Reshaping a nanobody against a CopY family regulator

The starting design is a 119-residue nanobody that sits across the helices, strands and loops of its target, a CopY family transcriptional regulator. All structures and binding outcomes here come from computation, not measurement.

Target sequence: MRRLGELEAEIMDRLWAWRRPTTVREIVDDINEHRPVAYTTVMTVASILYNKGWLLRAKEGRAWVYSPVRSREEYTAALMEDALGTSEDRSAALTHFVEQMGPEEVSALRKALRTAGRRTKA

Starting nanobody: DVQLVESGGGLVQAGGSLRLSCAASGFTISSYATYWGRQAPGKGREWVSGIYWDGEPIAYASSVKGRFTISRDNAKNTLYLQMNNLKPEDTALYYCAKAPRGAFGNLYWGQGTQVTVSS

This is the structural model for those sequences.
């Protein structure tokens, strides 16, 4: 199962938190408050994320600005789909997943299932 | 089979308007983020705008902000791009796209519809 590398995750976390089109410079400056990172390294990884279909980009003046292809919640749902796709028995995997949920998660799942059930019955 | 079929392109004079449509089949359009991108001759593909699965617009490219509006009709399973105050610089092949099913996949792109803006 594939996952984001460390710097890839650091870039995505910032883009999801900031919720606005963002330059590589802005990302670099924020990471550098905690640890040194080269501009060219962040630029290369942002390009990789763009080529993987995780980022959209547009020209704003002379600089590229980036936005996530999906919201954090959409990405989380996509990861769950990928994880479920690795199972030989998806029904058993889902049953086990649900059995380990806490009360708040069960309540949220029940609400989501009622909404999905109305769509499929219509 | 996932299909995205763009339409509504054509020749229009500068200052004019067009509405592009992207008819989706093989998936529910409200279950995925979807996008418009474009490619002008001799240039790479660039994104224009997107809409998250819950209906919230993704930021517009600065070159089209205020002139283009993305929208979606869930009942018709169709994505739209309303393009107003068109400029010759907007001449491009316009594509719609959908997010992959999983976290690690390529965007699915349609075949595109040509928009040509004359001066």
């Amino acid at each position: 199962m594939r996952r984001l590398g460390e710097l890839e995750a650091e870039i995505m976390d910032r883009l999801w938190a900031w919720r606005r089109p963002t330059t590589v410079r802005e990302i670099v400056d924020d990471i550098n408050e905690h640890r040194p990172v080269a501009y060219t390294t962040v630029m290369t990884v942002a390009s990789i994320l763009y080529n993987k279909g995780w980022l959209l980009r547009a020209k704003e003046g002379r600089a590229w600005v980036y936005s996530p292809v999906r919201s954090r919640e959409e990405y989380t749902a996509a990861l769950m789909e990928d994880a479920l796709g690795t199972s030989e028995d998806r029904s058993a995997a889902l049953t086990h997943f649900v059995e380990q949920m806490g009360p708040e998660e069960v309540s949220a799942l029940r609400k989501a299932l009622r909404t999905a059930g109305r769509r499929t019955k219509a | 089979d996932v299909q995205l079929v763009e339409s509504g392109g054509g020749l229009v004079q500068a200052g004019g308007s067009l509405r592009l449509s992207c008819a989706a089949s093989g998936f529910t359009i409200s279950s995925y983020a979807t996008y418009w991108g474009r490619q002008a001759p001799g240039k790479g593909r660039e994104w224009v705008s997107g809409i998250y699965w819950d209906g919230e617009p993704i930021a517009y490219a600065s070159s089209v902000k205020g002139r283009f509006t993305i929208s979606r009709d869930n009942a018709k399973n169709t994505l739209y791009l309303q393009m107003n105050n068109l400029k010759p610089e907007d001449t491009a092949l316009y594509y719609c796209a959908k997010a992959p099913r999983g976290a690690f996949g390529n965007l699915y792109w349609g075949q595109g519809t040509q928009v040509t803006v004359s001066s």

All three binding loops take part. In CDR1, Tyr35 rests on target Leu56 and Val69, while CDR2 covers target Arg70, Ser71 and Glu74. CDR3 runs past target Arg70 to the helical residues Ala78, Leu79, Glu81 and Asp82. From the framework, Trp47 lies along a target strand.

Q: What does Trp53Ala do in CDR2?

A: It is predicted to stabilize the complex and becomes the template, the design that further substitutions build on. Alanine keeps tryptophan's backbone hydrogen bond and packing with target Glu74, so the large ring appears dispensable. No new contact explains the gain.

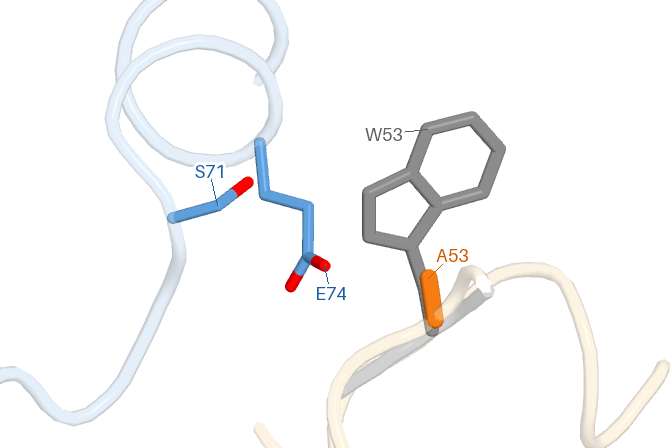
Trp53Ala near target Ser71 and Glu74, with the old side chain gray, the new one orange and target residues blue. These views use one predicted model apiece and draw its polar contacts as dashes; the text counts only contacts that most of the models share.

Q: How does Ile58Tyr/Ala99Glu, spanning CDR2 and CDR3, fare?

A: The predicted loss is large. In the template, Ile58 grazes target Ser67, Pro68 and Val69, and Ala99 sits against Arg70. The new design cannot be placed reliably. Either larger side chain might crowd the interface, but their effects cannot be separated.

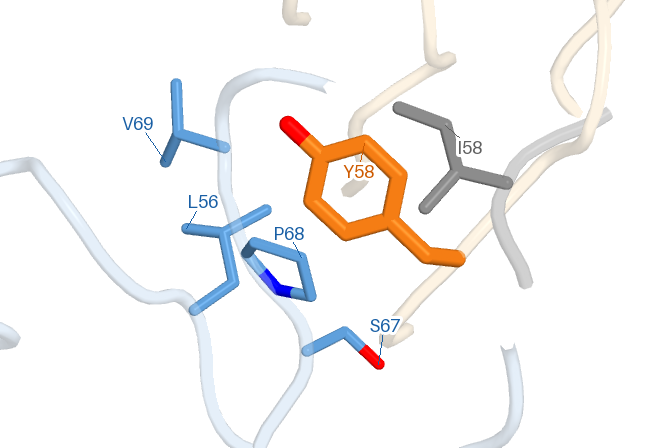
Ile58Tyr beside target Leu56, Ser67, Pro68 and Val69.

Q: What about Leu107Tyr in CDR3?

A: It is predicted to destabilize the complex severely. Leu107 has no consistent contact with the target, yet with tyrosine the nanobody's position becomes uncertain. The contacts do not explain why.

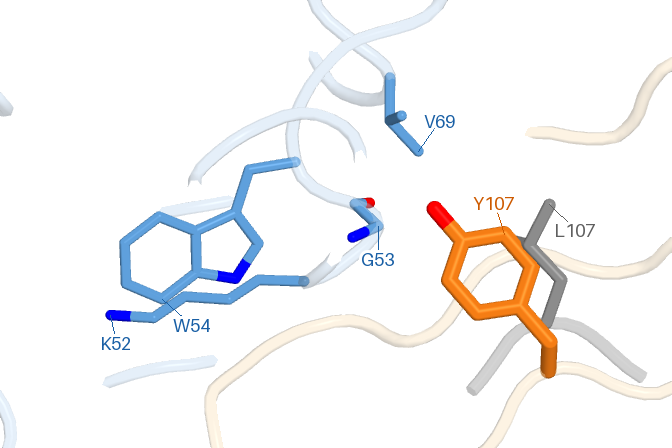
Leu107Tyr, overlaid on the template's pose, with target Lys52, Gly53, Trp54 and Val69.

Q: What follows from Tyr35Glu/Arg101His, in CDR1 and CDR3?

A: A large predicted loss, with no dependable binding arrangement. Tyr35 touches target Val69 and hydrogen bonds to its backbone, while Arg101 forms a salt bridge with target Glu81. Glutamate lacks the ring and histidine is mostly uncharged, so either could be responsible.

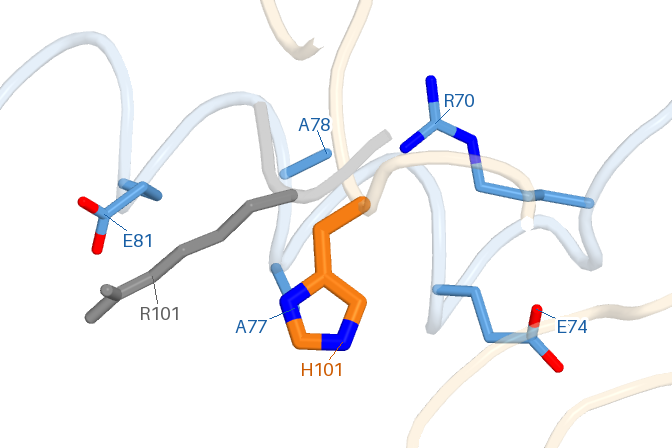
Arg101His, overlaid on the template's pose, near target Glu74, Ala77, Ala78 and Glu81.

Q: How does Ala103Pro in CDR3 change things?

A: Strong destabilization is predicted, and no clear pose emerges. Ala103 nestles against target Ala78 and Leu79, and its backbone hydrogen bonds to Asp82. Proline has no amide hydrogen to donate, which probably costs that bond.

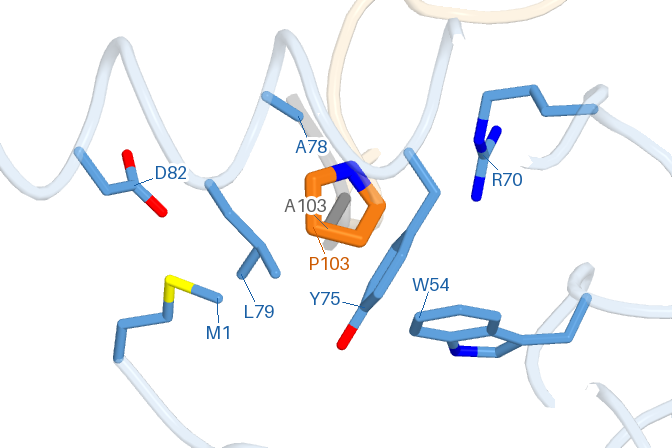
Ala103Pro among target Trp54, Tyr75, Ala78, Leu79 and Asp82.

Q: And Gly105Val, further along that loop?

A: This brings a steep predicted loss and an uncertain placement. Gly105 makes no lasting target contact, so the cause may be indirect: glycine allows backbone turns that branched valine resists.

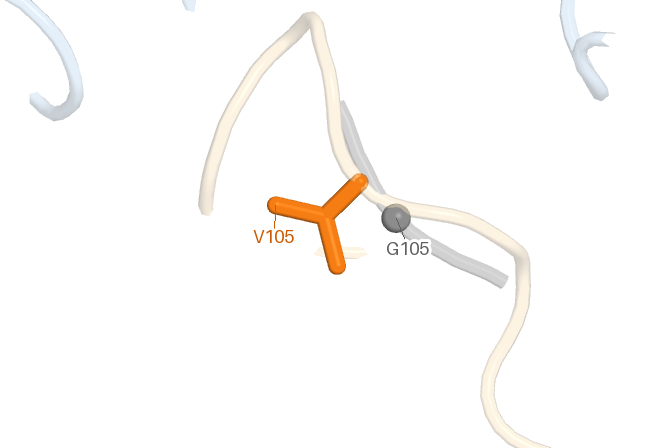
Gly105Val, with no target residue close enough to draw.

Q: What happens with Tyr35Asp/Tyr52Phe, in CDR1 and CDR2?

A: The pair is predicted to destabilize the complex greatly, leaving its geometry unresolved. Aspartate is probably too short to reproduce Tyr35's contacts with target Val69. Phenylalanine keeps the ring that Tyr52 lays against target Arg70 and Ser71 but drops the hydroxyl. Neither can be blamed alone.

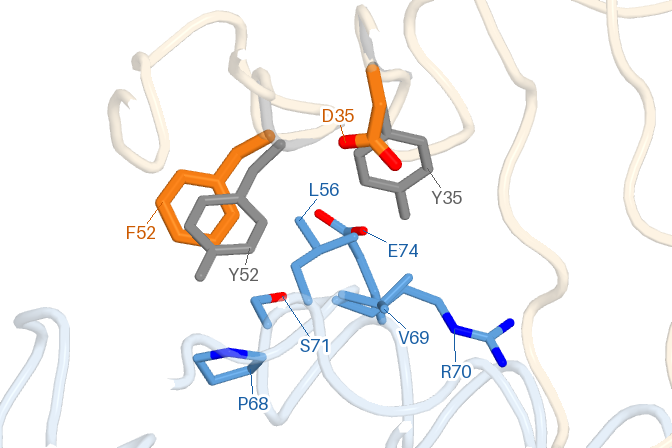
Tyr35Asp/Tyr52Phe, overlaid on the template's pose, with target Leu56, Pro68, Val69, Arg70 and Ser71.

Q: Where does Pro100Val in CDR3 lead?

A: To a large predicted loss, without a trustworthy pose. Pro100 meets target Arg70 through packing and a backbone hydrogen bond. Valine is also nonpolar, but proline's rigid ring may be what holds the loop in position.

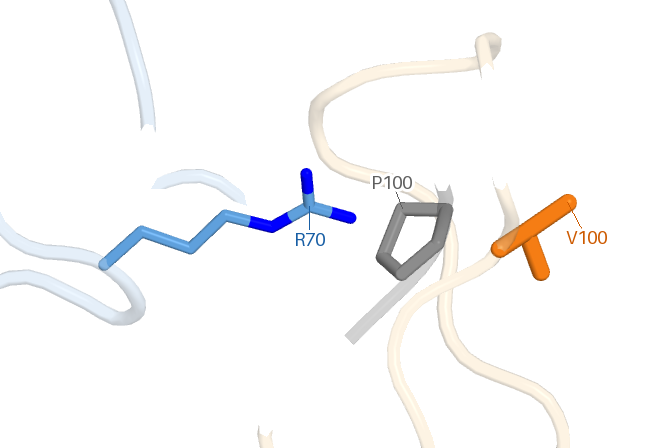
Pro100Val next to target Arg70.

Q: What is the effect of Ala53Trp/Asp54Ser in CDR2?

A: Predicted stability is essentially unchanged, so the template stays. Tryptophan retains the contacts with target Glu74 and also reaches Glu73 and Ala77, while binder position 54 only brushes Glu74 either way. Since alanine was favored earlier, serine may offset a cost of tryptophan, though the contacts do not show how.

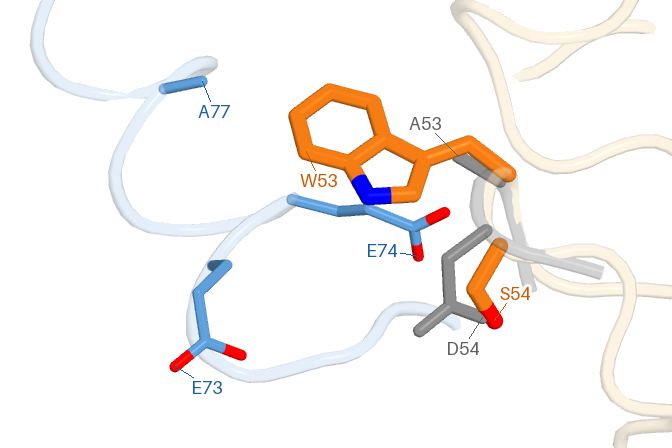
Ala53Trp/Asp54Ser beside target Glu73, Glu74 and Ala77.

Q: How does Tyr52Asp in CDR2 turn out?

A: It is predicted to destabilize the complex sharply, and the nanobody finds no convincing position. The ring that covers target Arg70 and Ser71 is gone. A negative charge near arginine sounds attractive, but apparently cannot replace that broad surface.

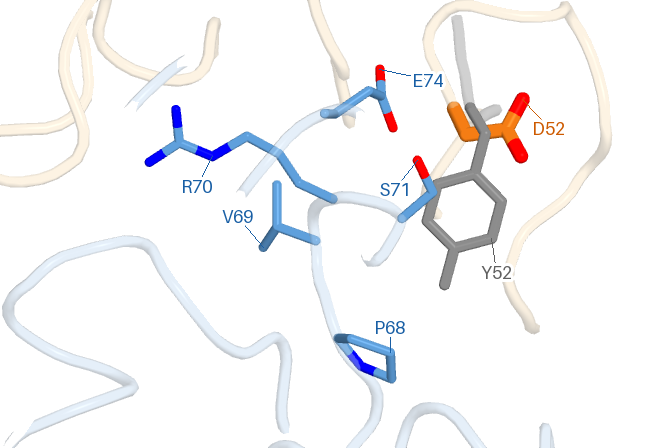
Tyr52Asp with target Pro68, Val69, Arg70, Ser71 and Glu74.

Q: What comes of Tyr52Arg/Phe104Tyr, in CDR2 and CDR3?

A: A predicted loss, with the pose left in doubt. Arginine brings positive charge to where Tyr52 meets target Arg70, and tyrosine adds a hydroxyl to the ring resting on target Arg2 and Trp54. Either change could be unwelcome.

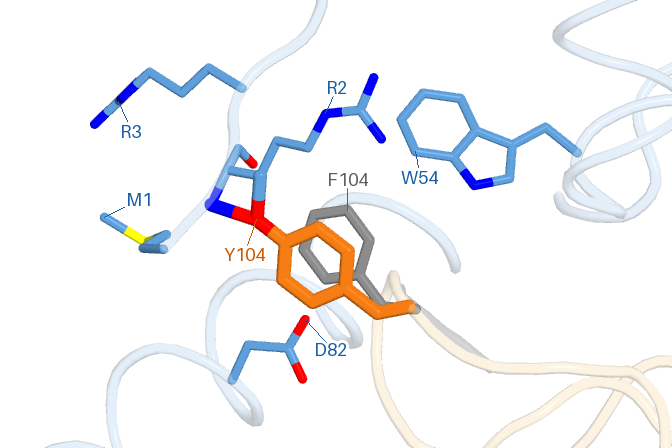
Phe104Tyr near target Arg2, Arg3, Trp54 and Asp82.

Q: What does Gly102Lys do in CDR3?

A: It gives a predicted gain and joins Ala53 in the template. The backbone hydrogen bond to target Arg70 survives, and the new side chain lies against target Asp82. Lysine's positive charge plausibly suits this acidic patch, although no salt bridge is modelled.

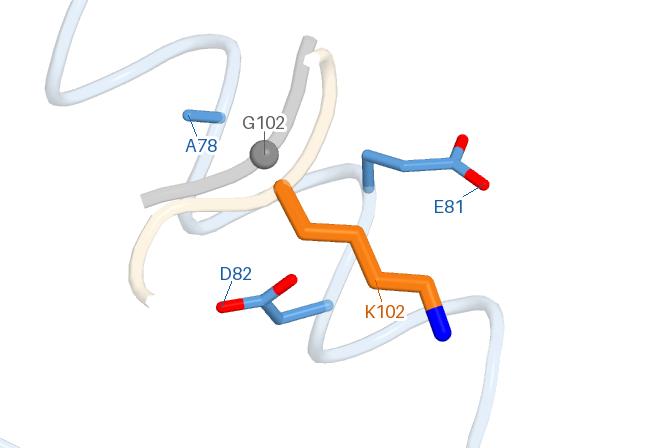
Gly102Lys beside target Ala78, Glu81 and Asp82.

Q: How about Ile58Met in CDR2?

A: Methionine is predicted to destabilize the complex. Both side chains touch target Leu56, so the contacts offer no explanation. A flexible chain may simply cost more to hold still than a branched one.

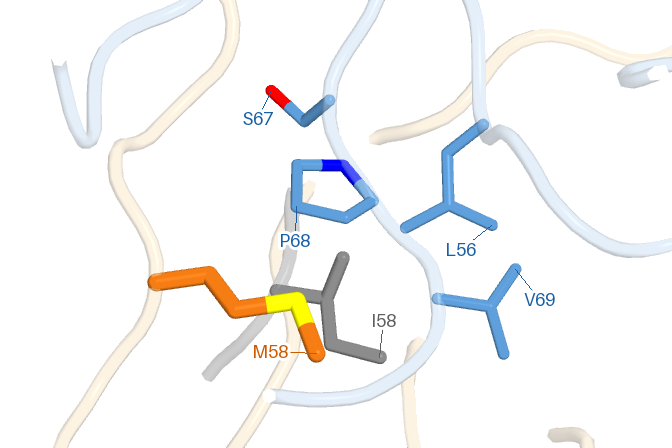
Ile58Met near target Leu56, Ser67, Pro68 and Val69.

Q: What happens with Ala33Ser/Lys102Asn, in CDR1 and CDR3?

A: The pair is predicted to stabilize the complex, and both enter the template. Ser33 keeps its backbone bond to target Glu74, and its hydroxyl adds hydrogen bonds to Glu74 and the Val69 backbone. Asn102 preserves lysine's contacts and adds a hydrogen bond to target Asp82. Elsewhere, binder Ala53 and Pro100 lose their backbone bonds to target Glu74 and Arg70, respectively. The new bonds seem to outweigh these, but neither substitution can take sole credit.

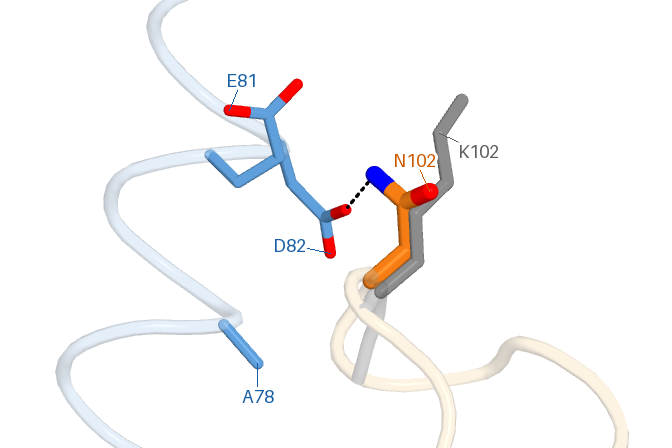
Lys102Asn beside target Ala78, Glu81 and Asp82.

Q: How does Tyr35Leu in CDR1 compare?

A: The predicted loss is severe. Leucine touches target Leu56 but gives up tyrosine's packing and hydrogen bond with Val69. Binder Tyr52 also loses its bond to the target Pro68 backbone, and binder Asn102 parts from target Asp82. This suggests that Tyr35 helps position the wider interface.

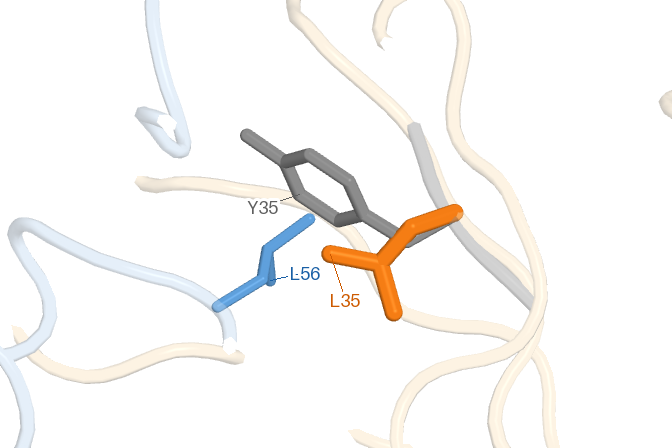
Tyr35Leu near target Leu56, with the template overlaid on the new pose.

Q: What does Ala53Trp/Ala103Pro do across CDR2 and CDR3?

A: It is predicted to destabilize the complex heavily, with no reliable placement. Ala53 only skims target Glu74, whereas Ala103 fits against target Tyr75, Ala78 and Leu79 and makes backbone hydrogen bonds to Arg70 and Asp82. Proline is the likelier cause, given its large predicted loss alone.

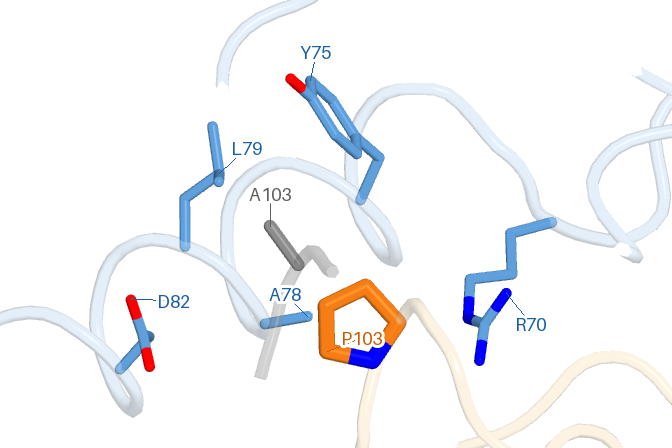
Ala103Pro among target Arg70, Tyr75, Ala78, Leu79 and Asp82.

The best design overall carries Ala33Ser/Trp53Ala/Gly102Asn. Its predicted gain over the start is large, and its interface is modelled with moderate confidence.

Final nanobody: DVQLVESGGGLVQAGGSLRLSCAASGFTISSYSTYWGRQAPGKGREWVSGIYADGEPIAYASSVKGRFTISRDNAKNTLYLQMNNLKPEDTALYYCAKAPRNAFGNLYWGQGTQVTVSS

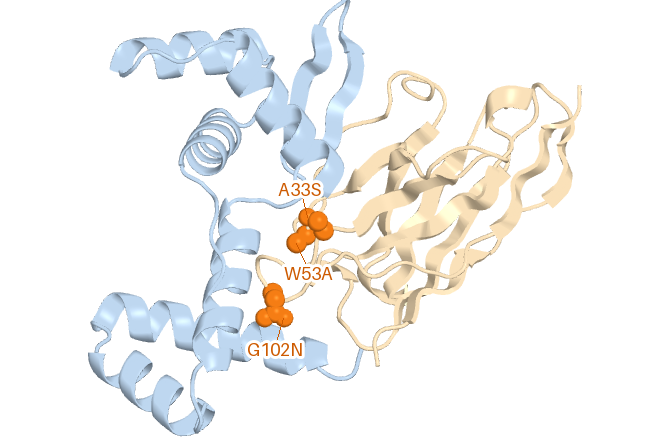
The final complex, with the target pale blue, the binder pale orange and side chains that differ from the start as orange spheres.

For this target, the predictions favor tyrosines at binder positions 35 and 52, whose rings and hydroxyls engage the target from Pro68 to Ser71. In CDR3 they favor proline at 100 beside target Arg70, and a small alanine at 103, with its backbone amide free, against the target helix. Binder Trp47, Arg101 and Phe104 supply aromatic packing and a salt bridge, though none is tested alone.

Around that core, the predictions favor short hydrogen-bonding side chains, serine at 33 together with asparagine at 102, facing target Glu74 and Asp82. Alanine suffices at binder position 53, and isoleucine is preferred to methionine at 58. They argue against removing either tyrosine ring, placing proline at 103, or adding bulk at 105 and 107, which appear to matter even without steady target contact.